Side-chain changes in a nanobody designed against a bacterial DUF2442 domain-containing protein

The target, a DUF2442 domain-containing protein, has the sequence: MKPHHHVSDLKFENDFLIVTIDGETKRYALKEISPILLNAPTAARNIFDISPSGYGIHWPVLDEDISIDGLLGIRHAPHRKKESALSNRLAQ

The starting nanobody, numbered sequentially rather than by an antibody scheme, is: QVQLVESGGGVVQTGDSLMLSCTVSGHTSSIFALGWFRQTPRKQREFVAAITTDEDYTIYGNSVKGRFTVSRDNAKNMVYLRMNSLKPEDTAVYFCAVYNRVPDSGLNLSNPDYWGQGTQVTVSS

Predicted complex (target, then binder):
């Protein structure tokens, strides 16, 4: 199977989500991408399921989902696509 | 470095209950979570349940939620799967699984580090 994105090495540091997407390490402030993850107990947010299809990450204890394309849109836009991209990810 | 031995499988009827056990031995101090997978003759391995060692968080696959209960005995290095309201669709080889703690990393439920040899559960209609 050819995944949509290759996602690995997910961890958390100082209220940031750190993840490697398509060979590049990305950093995302939790307050910008998921208040649920920001306010979660550390043990709960460290339990996740990275979709083998490469479309998303699921946190089963928290019932939270983040799409990979949504993350990349936040980091990719030189003209800053702000909260609307995150709102689309939360509608999943 | 970790050895896993499942037990408790067998043949039961629809609606019955069954409890599986897994004894974990070897170097157990780094274990972060213990769980169960199952595999049918269709060769797809399916996540069943897991329990973490730190906060006793339990996670269940959608097909077993509400019917199965995962638990553990810290002193004996054992993990259990209590299976209630069994259905023919639950027929599978059940594997014990262990997730080791990786420094500065979380737990990806799709990637256990060690597997047992499995125990057969057969549910007759």
């Amino acid at each position: 199977m050819k995944p949509h994105h290759h996602v690995s090495d997910l961890k958390f540091e100082n209220d940031f989500l750190i993840v490697t997407i398509d060979g590049e390490t990305k950093r995302y402030a939790l307050k910008e991408i998921s208040p649920i993850l920001l306010n979660a107990p550390t043990a709960a947010r460290n339990i996740f399921d990275i979709s083998p299809s490469g479309y998303g990450i699921h946190w089963p204890v928290l019932d939270e989902d983040i799409s990979i394309d949504g993350l990349l849109g936040i980091r990719h836009a030189p003209h800053r696509k702000k909260e609307s991209a995150l709102s689309n990810r939360l509608a999943q | 470095q970790v050895q896993l031995v499942e037990s408790g499988g067998g043949v039961v009827q629809t609606g019955d209950s069954l409890m599986l056990s897994c004894t974990v031995s070897g170097h157990t101090s780094s274990i972060f979570a213990l769980g169960w997978f199952r595999q049918t003759p269709r060769k797809q391995r399916e996540f069943v349940a897991a329990i973490t060692t730190d906060e006793d968080y339990t996670i269940y696959g959608n097909s077993v939620k509400g019917r199965f209960t995962v638990s553990r005995d810290n002193a004996k290095n054992m993990v259990y799967l209590r299976m209630n309201s069994l259905k023919p669709e639950d027929t599978a080889v059940y594997f014990c699984a262990v997730y080791n703690r990786v420094p500065d990393s979380g737990l990806n439920l799709s990637n256990p580090d060690y597997w047992g040899q499995g125990t057969q559960v057969t549910v007759s209609s």

All structures and changes in binding described here are computed predictions, not experimental observations.

The first variant mutates the binder's tyrosine 57 to glutamine in CDR2, with asparagine 108 to threonine and serine 110 to isoleucine in CDR3. Relative to the starting design, it weakens the predicted association. Neither molecule can be placed reliably on the target, so contacts cannot explain the difference.

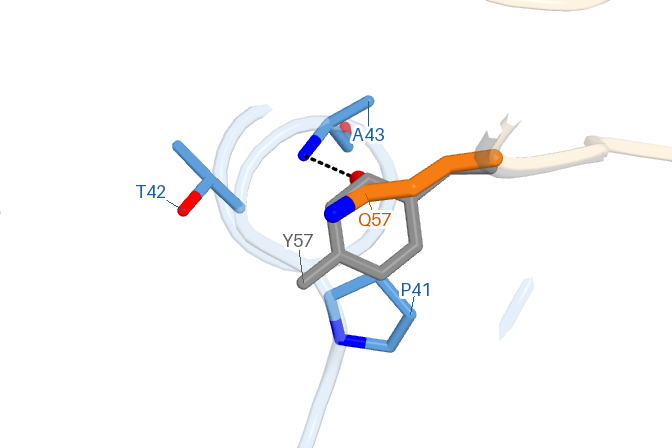
Tyrosine 57 to glutamine near target Pro41, Thr42 and Ala43, with the old binder laid onto the new pose (old side chain gray, new orange, target residues blue). The close-ups each come from a single predicted structure, whose polar contacts are dashed; the text goes by what most predictions agree on, which may be fewer bonds.

Introducing threonine 53 to valine in CDR2 is expected to leave binding about the same. A methyl replaces a hydroxyl with little change in shape. The binding mode remains uncertain, and the starting design is kept.

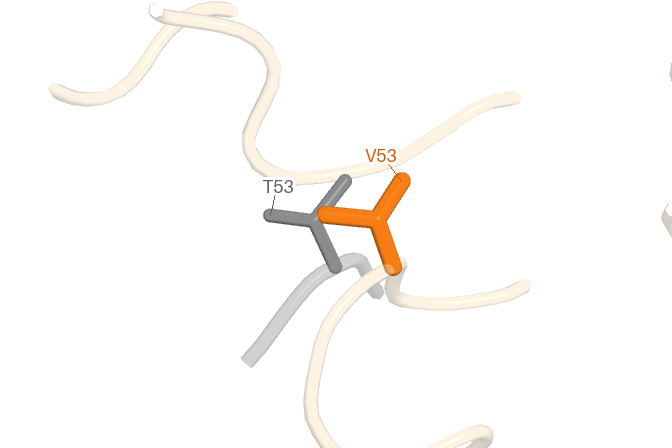
Threonine 53 to valine, with no target residue close enough to be drawn.

Calculations indicate that serine 105 to isoleucine, in CDR3, is roughly neutral toward complex formation. The added hydrophobic bulk does not settle the nanobody into a defined position, and the mutation is dropped.

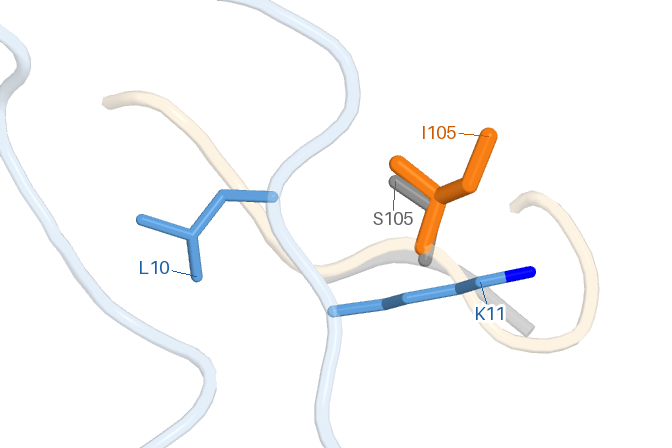
Serine 105 to isoleucine beside target Leu10 and Lys11.

With aspartate 104 to glutamate and serine 110 to valine, both in CDR3, predicted binding is looser than for the starting design. One mutation lengthens an acidic side chain and the other removes a hydroxyl, but there are no dependable contacts by which to judge either.

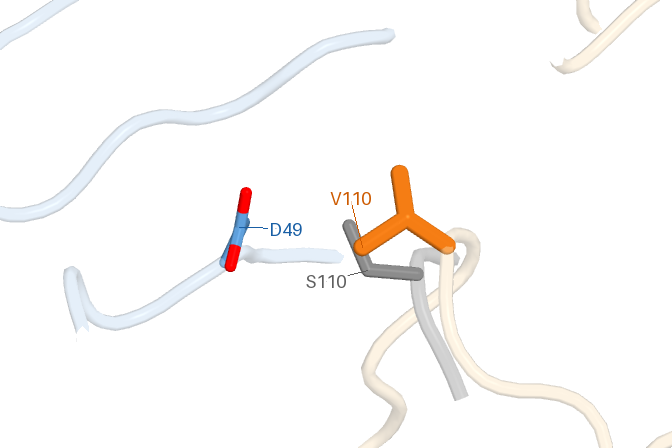
Serine 110 to valine near target Asp49, with the old binder laid onto the new pose.

The variant combining glutamate 55 to threonine in CDR2 with asparagine 100 to glycine and asparagine 108 to serine in CDR3 is predicted to lose affinity. All three side chains shrink, and the complex stays too ill-defined to suggest a cause. The starting design remains the best design so far.

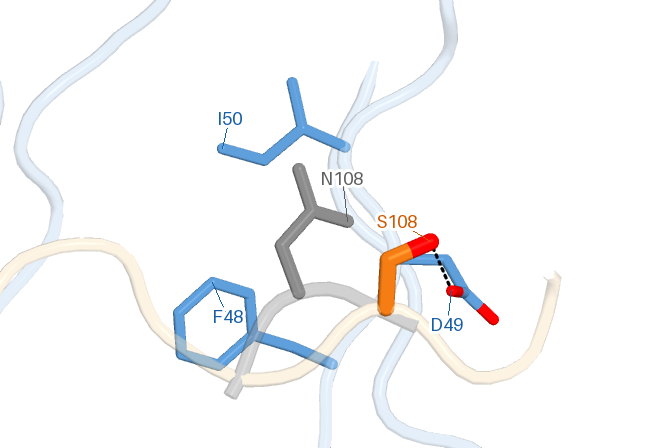
Asparagine 108 to serine near target Phe48, Asp49 and Ile50.

Relative to that design, leucine 107 to glycine in CDR3 strengthens the predicted association. A credible complex now emerges, in which the backbone of Gly107 hydrogen-bonds to that of target Phe48. The binder's Leu109 also pairs with the Phe48 backbone and rests against target Ile47, Asp49 and Pro60, while its Tyr57 covers target Pro41, Ala43, Ala44 and Val61. Leucine at 107 may have hindered this close approach of the main chains. The variant becomes the best design so far.

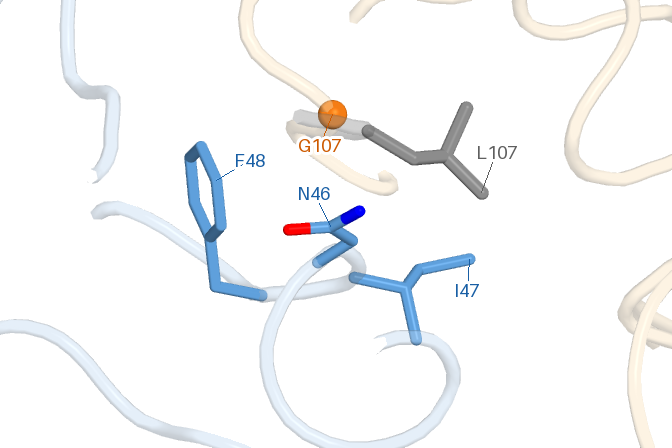
Leucine 107 to glycine alongside target Asn46, Ile47 and Phe48.

Introducing tyrosine 57 to arginine, glycine 107 to aspartate and leucine 109 to glutamine is expected to lower binding sharply. The model no longer finds a stable placement. Two side chains that met largely nonpolar surface become charged or polar, and an acid arrives in the vicinity of target Asp49. Any of these could be responsible, and the glycine design stands.

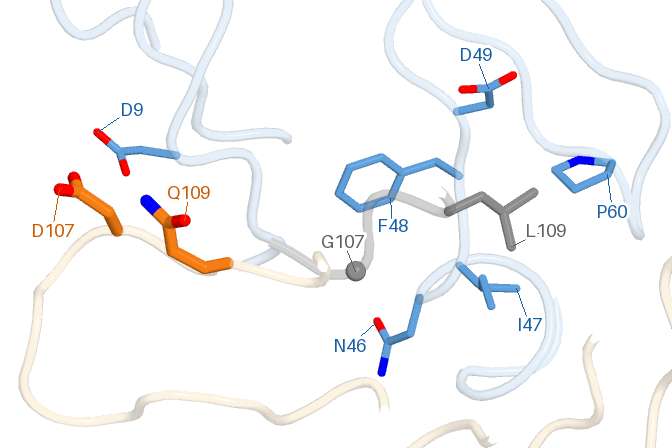
Leucine 109 to glutamine and glycine 107 to aspartate, laid onto the earlier design's pose near target Asn46, Ile47, Phe48 and Asp49.

Calculations indicate that glycine 107 to arginine, together with leucine 109 to isoleucine, favors complex formation. Arg107 keeps the backbone bond to target Phe48 and adds one to target Asn46, so this position evidently need not be small. Ile109 retains its own backbone bond and its contact with target Asp49, but leans on Phe48 instead of Ile47 and Pro60. The binder's Phe32, in CDR1, also gains contact with target Ala43. The two mutations cannot be credited separately, and both are carried forward.

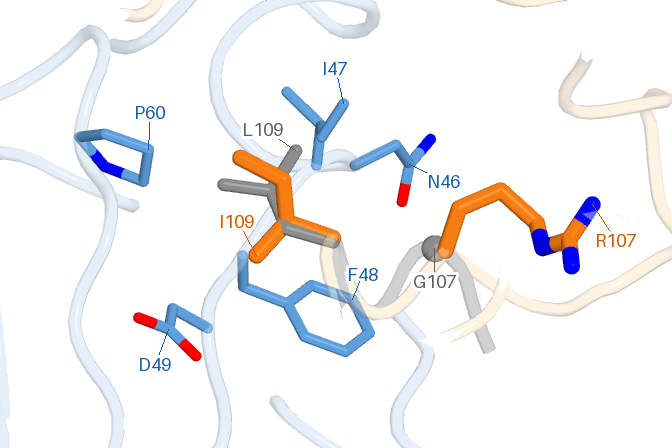
Leucine 109 to isoleucine and glycine 107 to arginine against target Asn46, Ile47, Phe48, Asp49 and Pro60.

With tyrosine 57 to methionine and asparagine 108 to tryptophan, predicted binding is far looser than for the best design so far. Met57 still meets target Ala43, Ala44 and Val61 but loses Pro41. Asn108 lay against target Phe48 and Ile50 and hydrogen-bonded to the Ile50 backbone; tryptophan gives up that bond while spreading onto Val7, Leu10 and Asp49. The broader contact apparently fails to repay the loss of the tyrosine ring, the hydrogen bond or both, and neither mutation is kept.

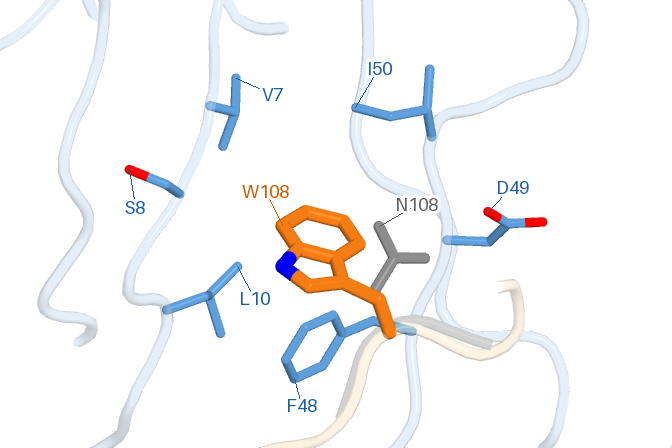
Asparagine 108 to tryptophan among target Val7, Leu10, Phe48, Asp49 and Ile50.

The variant with serine 105 to tyrosine, asparagine 108 to arginine and isoleucine 109 to leucine is predicted to gain affinity. Ser105 only grazed target Leu10 and Lys11, whereas tyrosine lies against Asp9 and Lys11. Arg108 gives up the bond to the target's Ile50 backbone, but stays against Phe48 and Ile50 and forms a salt bridge with Asp49. The restored Leu109 returns to target Ile47, and the binder's Ser110 gains a hydrogen bond to Asp49. Charge pairing and the added aromatic surface plausibly both help, though neither is tested alone. This becomes the best design so far.

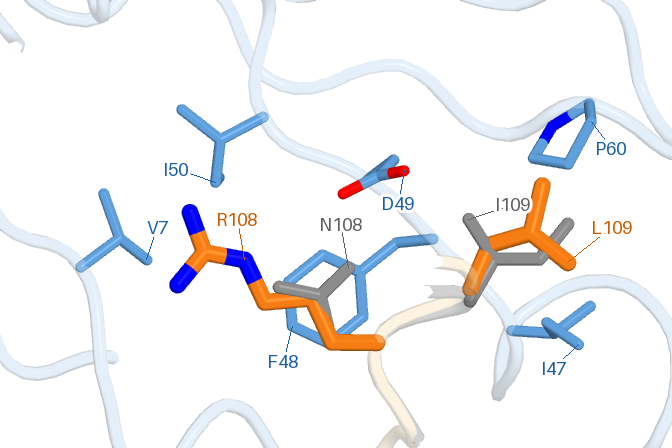
Asparagine 108 to arginine and isoleucine 109 to leucine near target Ile47, Phe48, Asp49 and Ile50.

Relative to this design, tyrosine 57 to valine greatly weakens the predicted association. Valine reaches target Ala43 and Val61 but not Pro41 or Ala44. Elsewhere, the binder's Phe32 leaves Ala43 and its Arg108 sits less closely against Asp49, although Leu109 picks up target Pro60. Because this is a single mutation, it makes a direct case for keeping Tyr57, whose broad ring seems to span a patch that a short, branched side chain cannot.

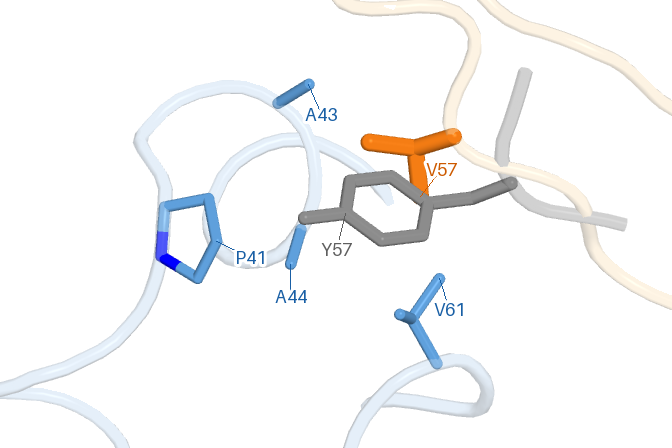
Tyrosine 57 to valine over target Pro41, Ala43, Ala44 and Val61.

Introducing glycine 106 to tryptophan, arginine 107 to leucine and leucine 109 to histidine is expected to lower binding severely. The variant has no well-defined position on the target. All three original residues made backbone hydrogen bonds: Gly106 to target Leu10, Arg107 to Asn46 and Phe48, and Leu109 to Phe48. Tryptophan may crowd this close pairing, leucine reverses the earlier helpful removal at 107, and histidine brings polarity to target Ile47. Their shares cannot be separated, and all are discarded.

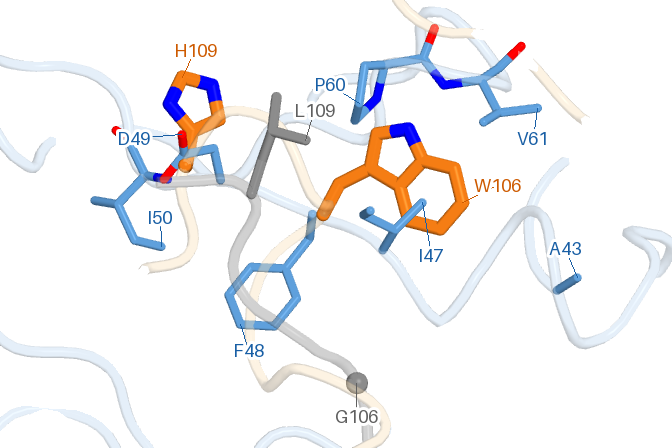
Glycine 106 to tryptophan and leucine 109 to histidine, laid onto the earlier design's pose near target Ile47, Phe48, Asp49 and Pro60.

Calculations indicate that phenylalanine 32 to isoleucine, tyrosine 105 to isoleucine and serine 110 to aspartate together strongly disfavor complex formation. Phe32 sat against target Ala43, Asn46 and Ile47, but isoleucine only brushes Asn46. Ile105 likewise just skims target Leu10 and Lys11. Asp110 loses the serine's hydrogen bonds to target Asp49, perhaps through repulsion between like charges. The binder's Arg108 also loses its salt bridge and Tyr57 slips off target Pro41. A new contact between binder Asp54 and target Ala43 does not compensate, and the variant is set aside.

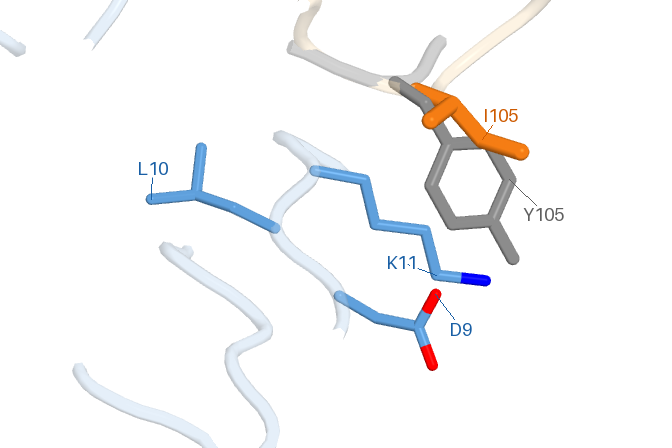
Tyrosine 105 to isoleucine beside target Asp9, Leu10 and Lys11.

With phenylalanine 32 to threonine alone, predicted binding is far looser than for the best design so far. The small polar side chain makes no lasting contact where the ring met target Ala43, Asn46 and Ile47, and the binder's Ile59 also loses Ile47. Phe32 is retained, and probably both fills this site and steadies the packing around it.

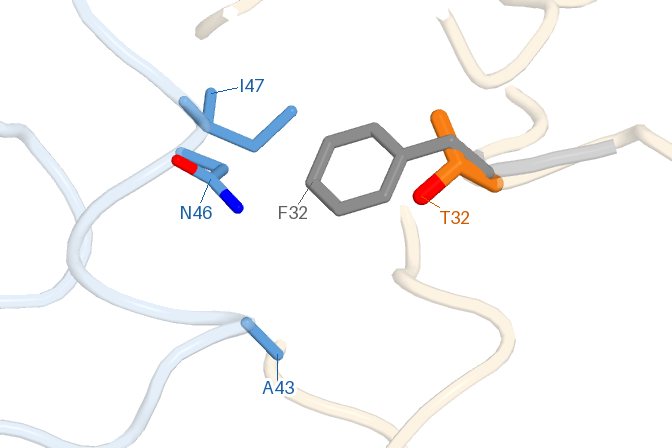
Phenylalanine 32 to threonine opposite target Ala43, Asn46 and Ile47.

The variant with isoleucine 59 to phenylalanine in CDR2 and tyrosine 105 to tryptophan is predicted to lose much of its affinity. Its orientation on the target becomes uncertain. Ile59 nestled against target Ile47, Pro60 and Val61, and Tyr105 against Asp9 and Lys11. Both replacements are larger, so crowding at either site is a reasonable but unconfirmed explanation. Neither is adopted.

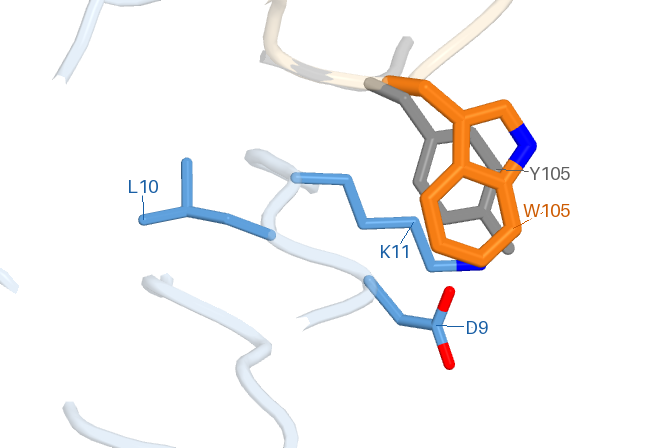
Tyrosine 105 to tryptophan near target Asp9, Leu10 and Lys11.

Relative to the best design so far, tyrosine 57 to tryptophan, arginine 108 to valine and serine 110 to lysine greatly weaken the predicted association. No trustworthy complex remains to inspect. Valine cannot form the salt bridge to target Asp49, lysine may be too long to replace the serine's hydrogen bond, and tryptophan may fit the patch around target Pro41 poorly. The variant is dropped without a single cause being identified.

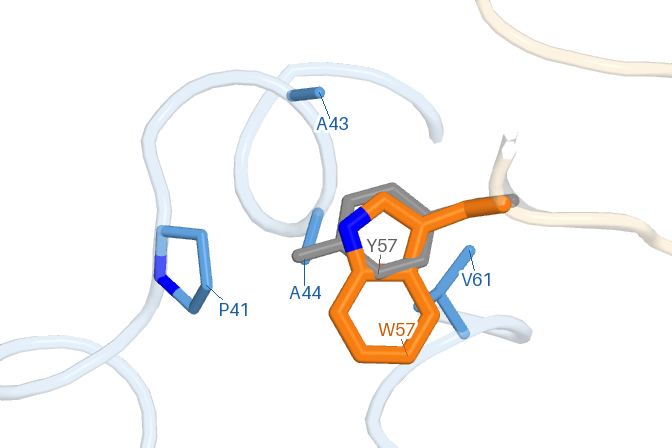
Tyrosine 57 to tryptophan near target Pro41, Ala43, Ala44 and Val61.

Introducing tyrosine 57 to arginine, aspartate 104 to tyrosine and arginine 107 to serine is expected to lower binding substantially. The nanobody shifts on the target. Arg57 keeps target Pro41 and Val61 but loses both alanines, and Tyr104 makes only glancing contact with target Leu10, Lys11 and Phe12, without the aspartate's backbone bond to Phe12. The binder's Arg108 salt bridge and a Ser110 hydrogen bond to target Asp49 also disappear. Ser107 preserves the backbone bonds to target Asn46 and Phe48, which hints that the damage lies mainly at 57 or 104. None of the three is kept.

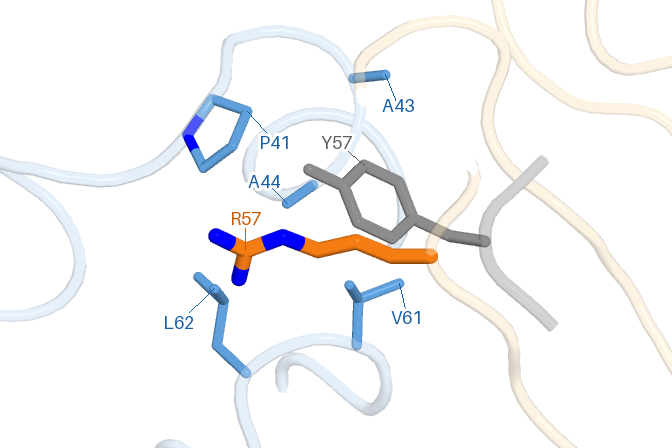
Tyrosine 57 to arginine near target Pro41, Ala43, Ala44 and Val61.

The best design overall is therefore the tenth variant, which has a confidently modelled interface and is predicted to bind far better than the start. Its net mutations are serine 105 to tyrosine, leucine 107 to arginine and asparagine 108 to arginine, giving the sequence: QVQLVESGGGVVQTGDSLMLSCTVSGHTSSIFALGWFRQTPRKQREFVAAITTDEDYTIYGNSVKGRFTVSRDNAKNMVYLRMNSLKPEDTAVYFCAVYNRVPDYGRRLSNPDYWGQGTQVTVSS

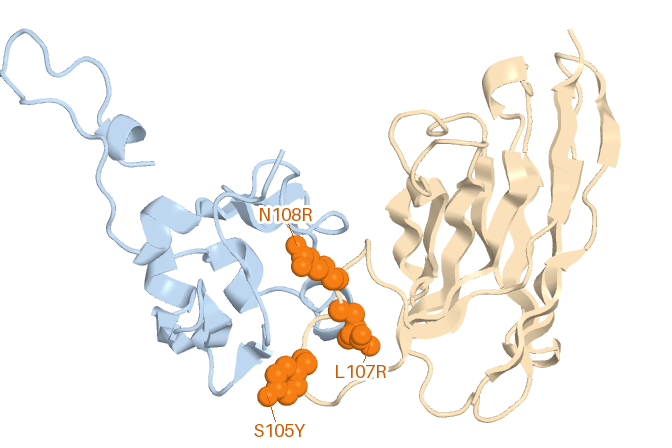
The whole final complex, with the target pale blue, the binder pale orange and side chains that differ from the start as orange spheres.

The predictions favor a binder whose CDR3 main chain pairs with the target's: Asp104 with Phe12, Gly106 with Leu10, Arg107 with Asn46 and Phe48, and Leu109 with Phe48. Glycine, arginine and serine at 107 all permit the bond to Phe48, whereas leucine there is disfavored. Around target Asp49, the preferred arrangement is a positive Arg108 and a small hydrogen-bonding Ser110, with an aliphatic residue at 109 and Tyr105 lying against target Asp9 and Lys11.

The predictions also favor covering the largely nonpolar surface of target Pro41, Ala43, Ala44, Ile47, Pro60 and Val61 with the binder's aromatic Phe32 and Tyr57 and its aliphatic Ile59. Shrinking either ring is the clearest change to avoid, since each is tested alone. On the weaker evidence of combined mutations, the predictions also argue against extra bulk at binder positions 59, 104 and 106, polar residues at 109, and acidic residues at 107 or 110.